Client: The target is a DUF1440 domain-containing protein from Thermoleophilia, possibly just one domain of it: MKALTNGALAGLIGTAAMTAAQAAEMRVTGRPPSTVPGQVASKLLGLKPGDDEALSRISLGMHWTHGMTQGAVRALVGRSGLRGAAAAAAHFALMWSSDVMLYKALGISPWPWHWSVEELAPDIGHKGLYAVVTSAAYDRLS

The starting nanobody is: QVQLVESGGGLVQAEGSLRLSCLVSGDLFYVSELGWYRQAPGKQREFVARIVPFIPPKYADSVRGRFTISKDNSKKTLYLQMGSLQPEDTAVYYCRLRLQVSYWGQGTQVTVSS

Modelled complex:
């Protein structure tokens, strides 16, 4: 119970760091915010958002929910005996591969070997930052 | 999977108007960034206009005030209303849907004669 709670809190911290990095990247690149989280949530829950505001709210909720959930997953990685950088690396691999499998299964994207560098690099970079920050935060909380 | 089909291109005289349409098959339309790009012969593909949830549409400076992007969620159709057309607007116009990756249509030719 405490490990999963500490995991969720670590995931919130990691999500905050990732969100800041995404905002900085968008200011440099001019890219608009992603709606991938809203697409994932809508397909998983069988929702059909009626307008763009509903989609944005769903995306925001899913963004933070996913971050807290992956923080709990990091806590479970720790129960395998992994710590420090090894735990962060294992967590990233688990999270990234599961996200990619989910995108493919939901029809949101093809497999990553079909992605361009402009699509792949930010995804790995932002999720990598999340995994590093979440793992560091989790190690401090537990 | 997701397919985008552009239509509405053609030959038009300078100062004329055209409306391009992009029909999106699949269920990714209403939750995605949608846009128009164009590519003249021998040039790089360039941004024309985009629409995303909650953000006002964005236009390239060269088309601002002359082109209008819009969409109809019920028909899964993206539009580009092009007015005051000039020979420099001659290009193949591509529809783009962007989510995790970008999906592109085959393009529709717009030719503006002087």
């Amino acid at each position: 119970m405490k490990a999963l709670t500490n995991g969720a809190l670590a995931g919130l911290i990691g999500t905050a760091a990732m969100t800041a990095a995404q905002a900085a990247e968008m200011r440099v690149t001019g890219r608009p915010p992603s709606t991938v989280p809203g697409q994932v949530a809508s397909k998983l829950l069988g929702l059909k958002p009626g307008d763009d505001e509903a989609l944005s709210r769903i995306s925001l909720g899913m963004h933070w929910t996913h971050g807290m959930t992956q923080g709990a997953v990091r806590a479970l990685v720790g129960r395998s005996g992994l710590r420090g950088a090894a735990a962060a690396a294992a967590h990233f691999a688990l999270m990234w591969s599961s996200d990619v499998m989910l995108y493919k299964a939901l029809g949101i994207s093809p497999w990553p070997w079909h992605w361009s560098v402009e699509e792949l690099a930010p995804d790995i970079g932002h999720k990598g930052l999340y995994a590093v920050v979440t793992s560091a935060a989790y190690d401090r909380l537990s | 999977q997701v397919q985008l089909v552009e239509s509405g291109g053609g030959l038009v005289q300078a100062e004329g108007s055209l409306r391009l349409s992009c029909l999106v098959s699949g269920d990714l339309f209403y939750v995605s960034e949608l846009g128009w790009y164009r590519q003249a012969p021998g040039k790089q593909r360039e941004f024309v206009a985009r629409i995303v949830p909650f953000i006002p549409p964005k236009y390239a400076d060269s088309v601002r005030g002359r082109f209008t992007i819009s969409k109809d969620n019920s028909k899964k159709t993206l539009y580009l209303q092009m007015g005051s057309l000039q020979p420099e607007d001659t290009a193949v116009y591509y529809c783009r849907l962007r989510l995790q990756v970008s999906y592109w249509g085959q393009g529709t030719q717009v030719t503006v004669s002087s």

How does it sit?

Consultant: The structures and outcomes here are all computed, not measured. Numbering runs sequentially along each chain, without an antibody scheme.

In CDR1, Asp27 forms a salt bridge with target Lys43, and the backbone of Val31 hydrogen-bonds to target Thr35. CDR2 rests against target Pro32, Asp52 and their neighbours, with framework Lys71 also pairing with that aspartate. CDR3 stretches from target Val36 and Gln39 to Trp115 and Glu119.

Client: What does L28F/F54L/S102D do in the first round?

Consultant: It is predicted to be strongly deleterious, and yields no reliable pose. Originally, binder Leu28 touches target Ile108, binder Phe54 lies against target Asp52, Glu53 and Ser56, and binder Ser102 makes a backbone hydrogen bond to target Glu119. An aspartate there might repel the glutamate, but the three edits cannot be separated.

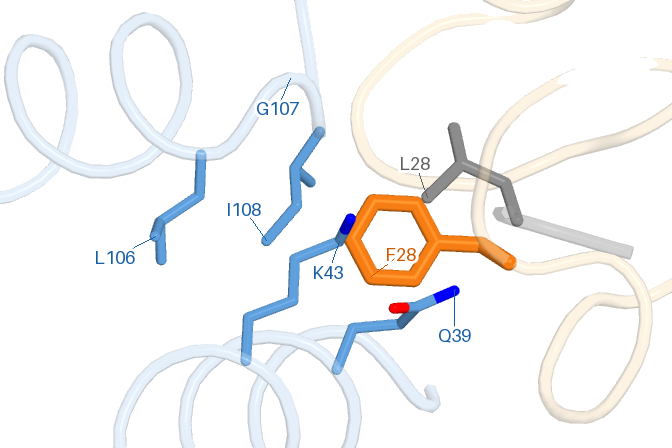
L28F, laid onto the earlier pose near target Gln39, Lys43 and Ile108, with the old side chain gray, the new one orange and target residues blue. These views use one predicted model apiece and draw its polar contacts as dashes; the text goes by what most predictions agree on, which may be fewer bonds.

Client: And P53E/L99V/Y103M?

Consultant: This underperforms in silico, with its placement uncertain. Binder Pro53 sits against target Thr35 and Asp52, so glutamate could bring like charges together. Valine shortens binder Leu99, which reaches target Val36, Gln39 and Ile108, while binder Tyr103 only grazes the target. Any of them could contribute.

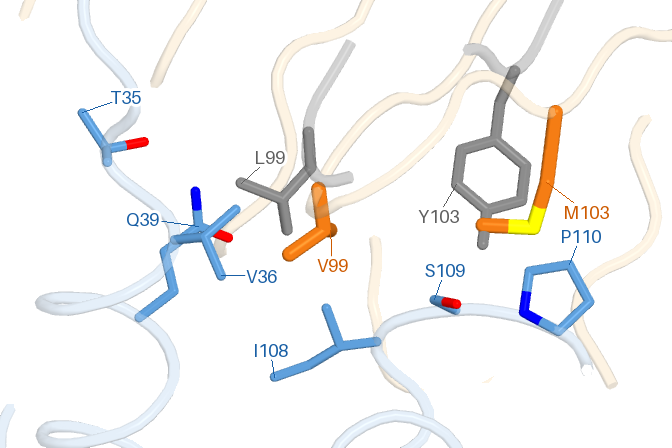
L99V and Y103M, with target Val36, Gln39 and Ile108 to Pro110.

Client: What about L99Q alone?

Consultant: It is predicted to be damaging, again without a dependable pose. Glutamine is similar in size to leucine but polar, which suggests that the patch around target Val36 and Ile108 prefers a hydrophobic partner.

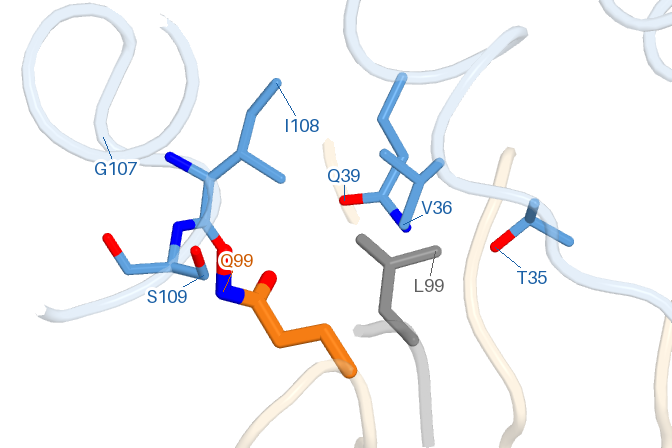
L99Q beside target Val36, Gln39 and Ile108.

Client: How does R50E/F54I/L99A fare?

Consultant: The prediction is deleterious. On the binder, Glu50 scarcely reaches target Pro32, Ile54 keeps only target Ser56, and Ala99 just brushes the leucine's former partners. Contact thins at all three sites, so the starting design remains the running best.

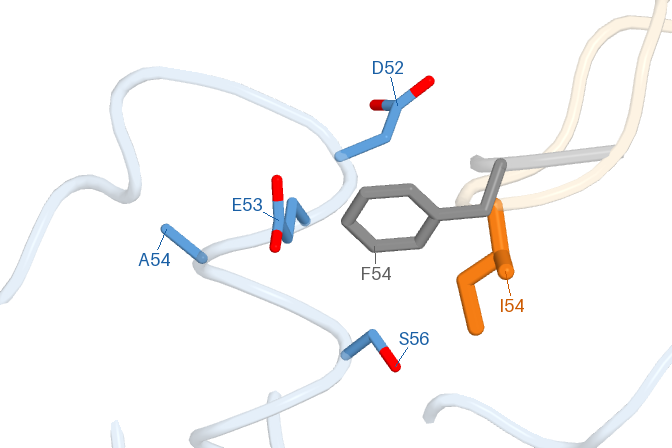
F54I with target Asp52, Glu53 and Ser56.

Client: Next is Y30W/V52F.

Consultant: It outperforms the start in silico by a wide margin and becomes the running best. Binder Tyr30 only skims the target, whereas Trp30 settles against target Lys48, Pro49 and Leu55. Binder Phe52 extends valine's contact with target Pro32 to Pro33 and Thr35. Aromatic rings stack well on prolines, and larger side chains plausibly fill spare room, though neither edit can be credited alone.

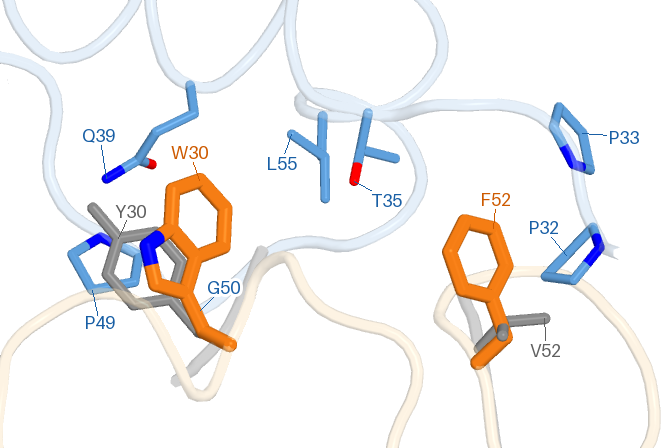
Y30W and V52F among target Pro32, Pro33, Thr35, Pro49 and Leu55.

Client: Building on that, L28Y/F54G?

Consultant: That is predicted to be severely damaging. Binder Tyr28 trades target Gln39 for Lys43 and Leu106, hydrogen-bonding to the latter's backbone. Binder Gly54, however, gives up nearly all the ring's contact with target Pro33, Thr35, Asp52 and Ser56. Losing that surface probably outweighs the new bond, although the tyrosine may also hurt.

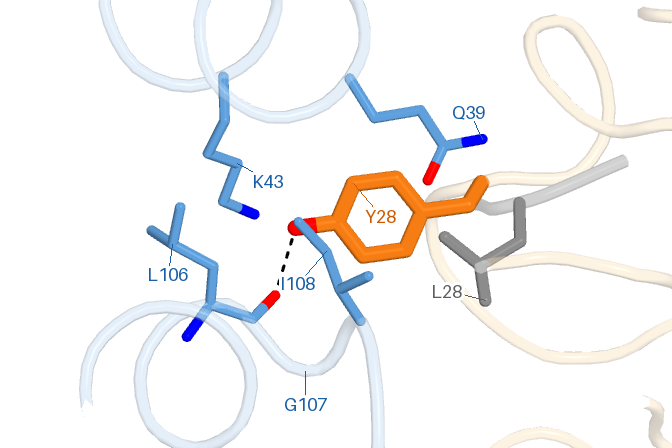
L28Y near target Lys43, Leu106 and Ile108.

Client: What happens with W30V/R98D?

Consultant: It badly underperforms the running best in silico, and no trustworthy pose emerges. Valine is probably too short to replace binder Trp30 against target Lys48, Pro49 and Leu55. Binder Arg98 adjoins target Arg31, so aspartate looks complementary, but any benefit is hidden in this pairing.

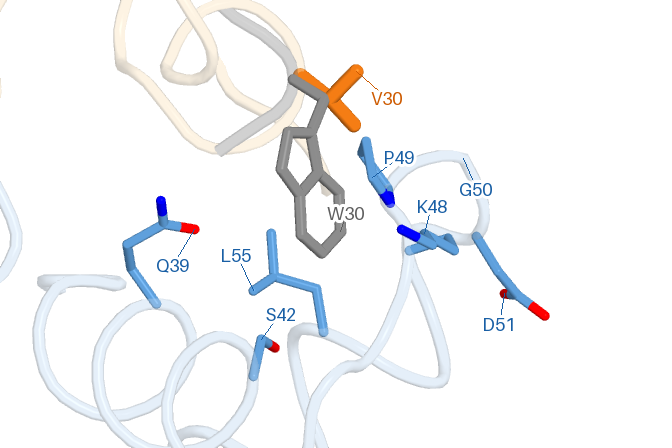
W30V, laid onto the earlier pose, with target Lys48, Pro49 and Leu55.

Client: And L28P/R98Y?

Consultant: The predicted effect is highly deleterious, leaving the docking unresolved. Proline replaces binder Leu28, which touches target Gln39 and Ile108, and might distort CDR1. Tyrosine puts a bulky ring where the binder meets target Arg31. Which matters more is unclear.

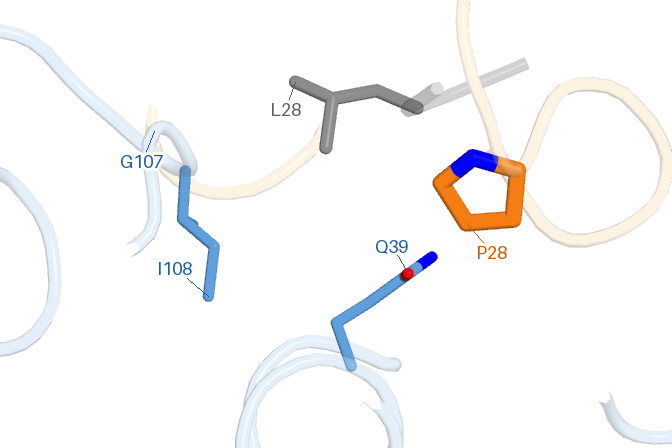
L28P with target Gln39, Gly107 and Ile108.

Client: What does V31I do?

Consultant: It is predicted to be neutral, so it is not carried forward. Binder Ile31 keeps the backbone bond to target Thr35 and the contact with Leu55, exchanging Gln39 for Gly38 and Asp52. The extra carbon seems to rearrange contacts without net gain.

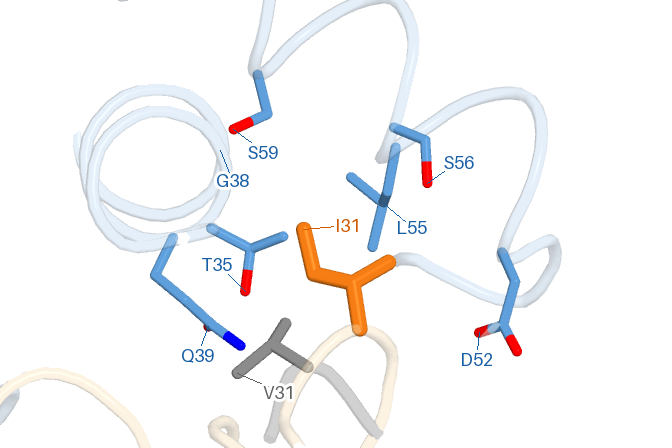
V31I among target Thr35, Gly38, Asp52 and Leu55.

Client: And V31G?

Consultant: This is predicted to be beneficial and becomes the running best. Binder Gly31 loses valine's side-chain contacts, but its backbone now hydrogen-bonds to both target Thr35 and Asp52. Binder Trp30 also gains a backbone bond to target Gln39. Glycine probably lets the loop nestle closer or bend differently.

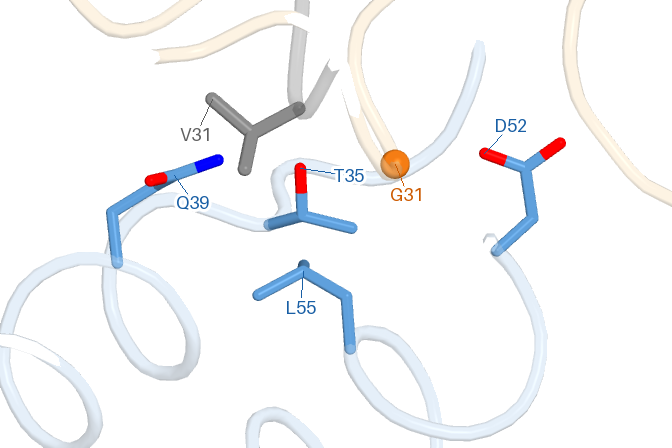
V31G with target Thr35, Gln39 and Asp52.

Client: Then G31A?

Consultant: It underperforms glycine in silico. Binder Ala31 touches target Leu55, but the bond to target Asp52 disappears, as does the one from binder Trp30 to target Gln39. Since isoleucine and valine fare alike, the advantage appears specific to glycine, rather than a steady trend with size.

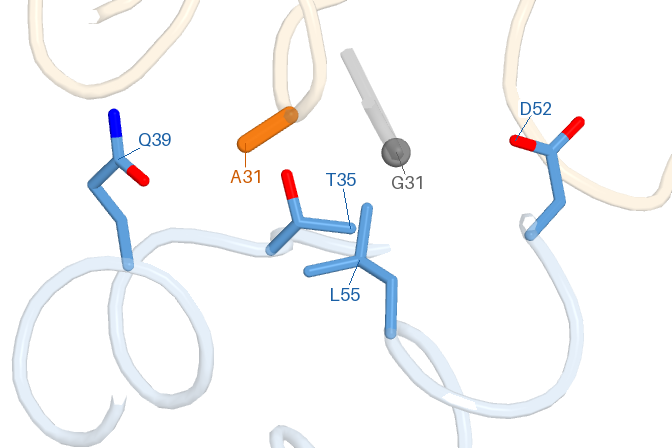
G31A beside target Thr35, Asp52 and Leu55.

Client: How about L99I?

Consultant: It is predicted to be tolerated, with no real change, so leucine stays. Binder Ile99 retains target Val36 and Gln39 and adds a backbone bond to Ser34. Set beside the glutamine result, this suggests that hydrophobic character matters more than branching.

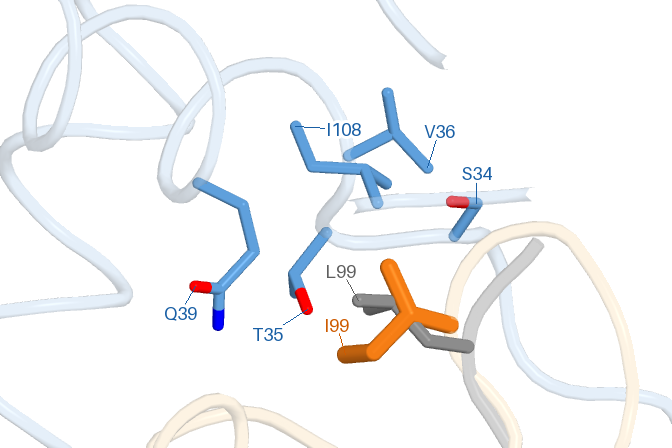
L99I with target Ser34, Val36 and Gln39.

Client: What of P53A/I55V?

Consultant: The pair is predicted to be deleterious. Binder Ala53 still meets target Asp52, but Val55 loses isoleucine's hold on target Pro32, and binder Phe54 slips off that aspartate. Shorter reach, or a looser CDR2 without proline, could explain it.

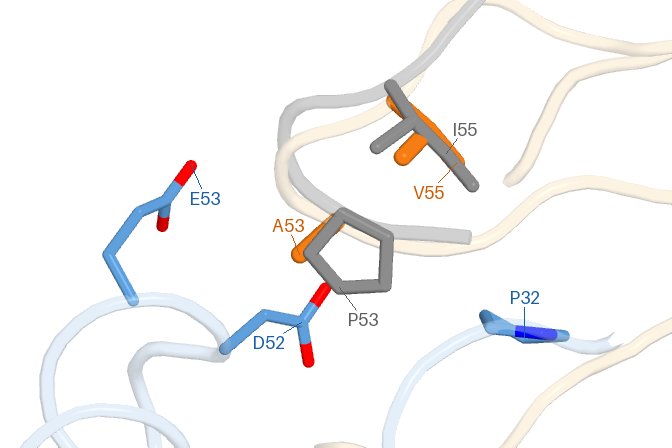
P53A and I55V with target Pro32, Asp52 and Glu53.

Client: And E33D/I55V?

Consultant: This underperforms in silico too. Binder Asp33 preserves glutamate's contact with target Pro32, while Val55 again falls short of it, and binder Trp30 loses target Asp52 and Leu55. The shared I55V is a suspect, but it is never tried alone.

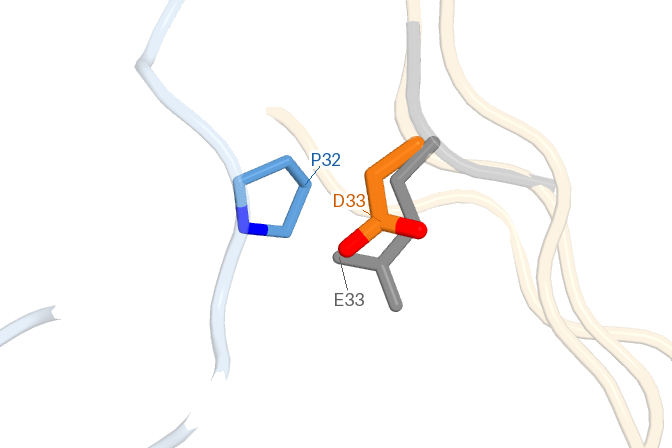
E33D beside target Pro32.

Client: What does F29Y/E33D/R98G give?

Consultant: It is predicted to be advantageous and takes over as the running best. Binder Tyr29 makes no lasting contact where phenylalanine grazed target Asp52, and Asp33 stays on target Pro32. Binder Gly98 sacrifices a hydrogen bond to that proline's backbone but removes a positive charge near target Arg31. Less repulsion is a plausible cause, yet unproven: no edit is isolated, and the variants with aspartate or tyrosine there also remove that charge and do poorly.

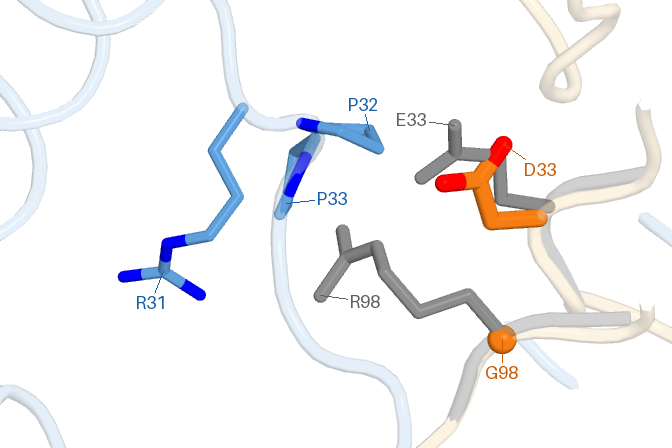
R98G and E33D with target Arg31, Pro32 and Pro33.

Client: Which design is best overall?

Consultant: That last one, carrying F29Y/Y30W/V31G/E33D/V52F/R98G. It far outperforms the start in silico, with a confidently modelled interface.

Its sequence is: QVQLVESGGGLVQAEGSLRLSCLVSGDLYWGSDLGWYRQAPGKQREFVARIFPFIPPKYADSVRGRFTISKDNSKKTLYLQMGSLQPEDTAVYYCRLGLQVSYWGQGTQVTVSS

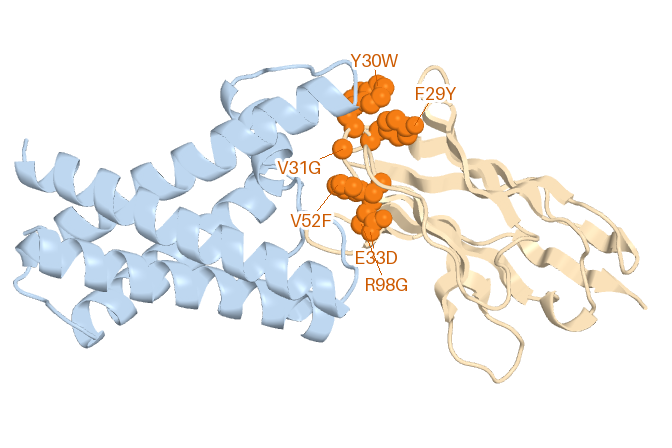
The final complex, with the target pale blue, the binder pale orange and side chains that differ from the start as orange spheres.

Client: So what does this target want from a binder?

Consultant: The predictions favor glycine at binder position 31, bonding through its backbone to target Thr35 and Asp52, and leucine or isoleucine at 99 against target Val36 and Gln39. Single edits support both. On evidence from combined edits, they also favor large aromatics: binder Trp30 along target Pro49 to Leu55, Phe52 over target Pro32 and Pro33, and Phe54 by target Asp52 and Glu53. Binder Gly98 may suit the space beside target Arg31.

The best model retains salt bridges from binder Asp27 to target Lys43 and binder Lys71 to target Asp52, plus CDR3 contacts around target Trp115 and Glu119, though their importance is never tested alone.

The predictions argue against alanine at binder position 31 and glutamine at 99. More tentatively, they discourage shrinking binder positions 30, 54 or 55, replacing Leu28 or Pro53, and placing acidic side chains beside target Asp52 or Glu119.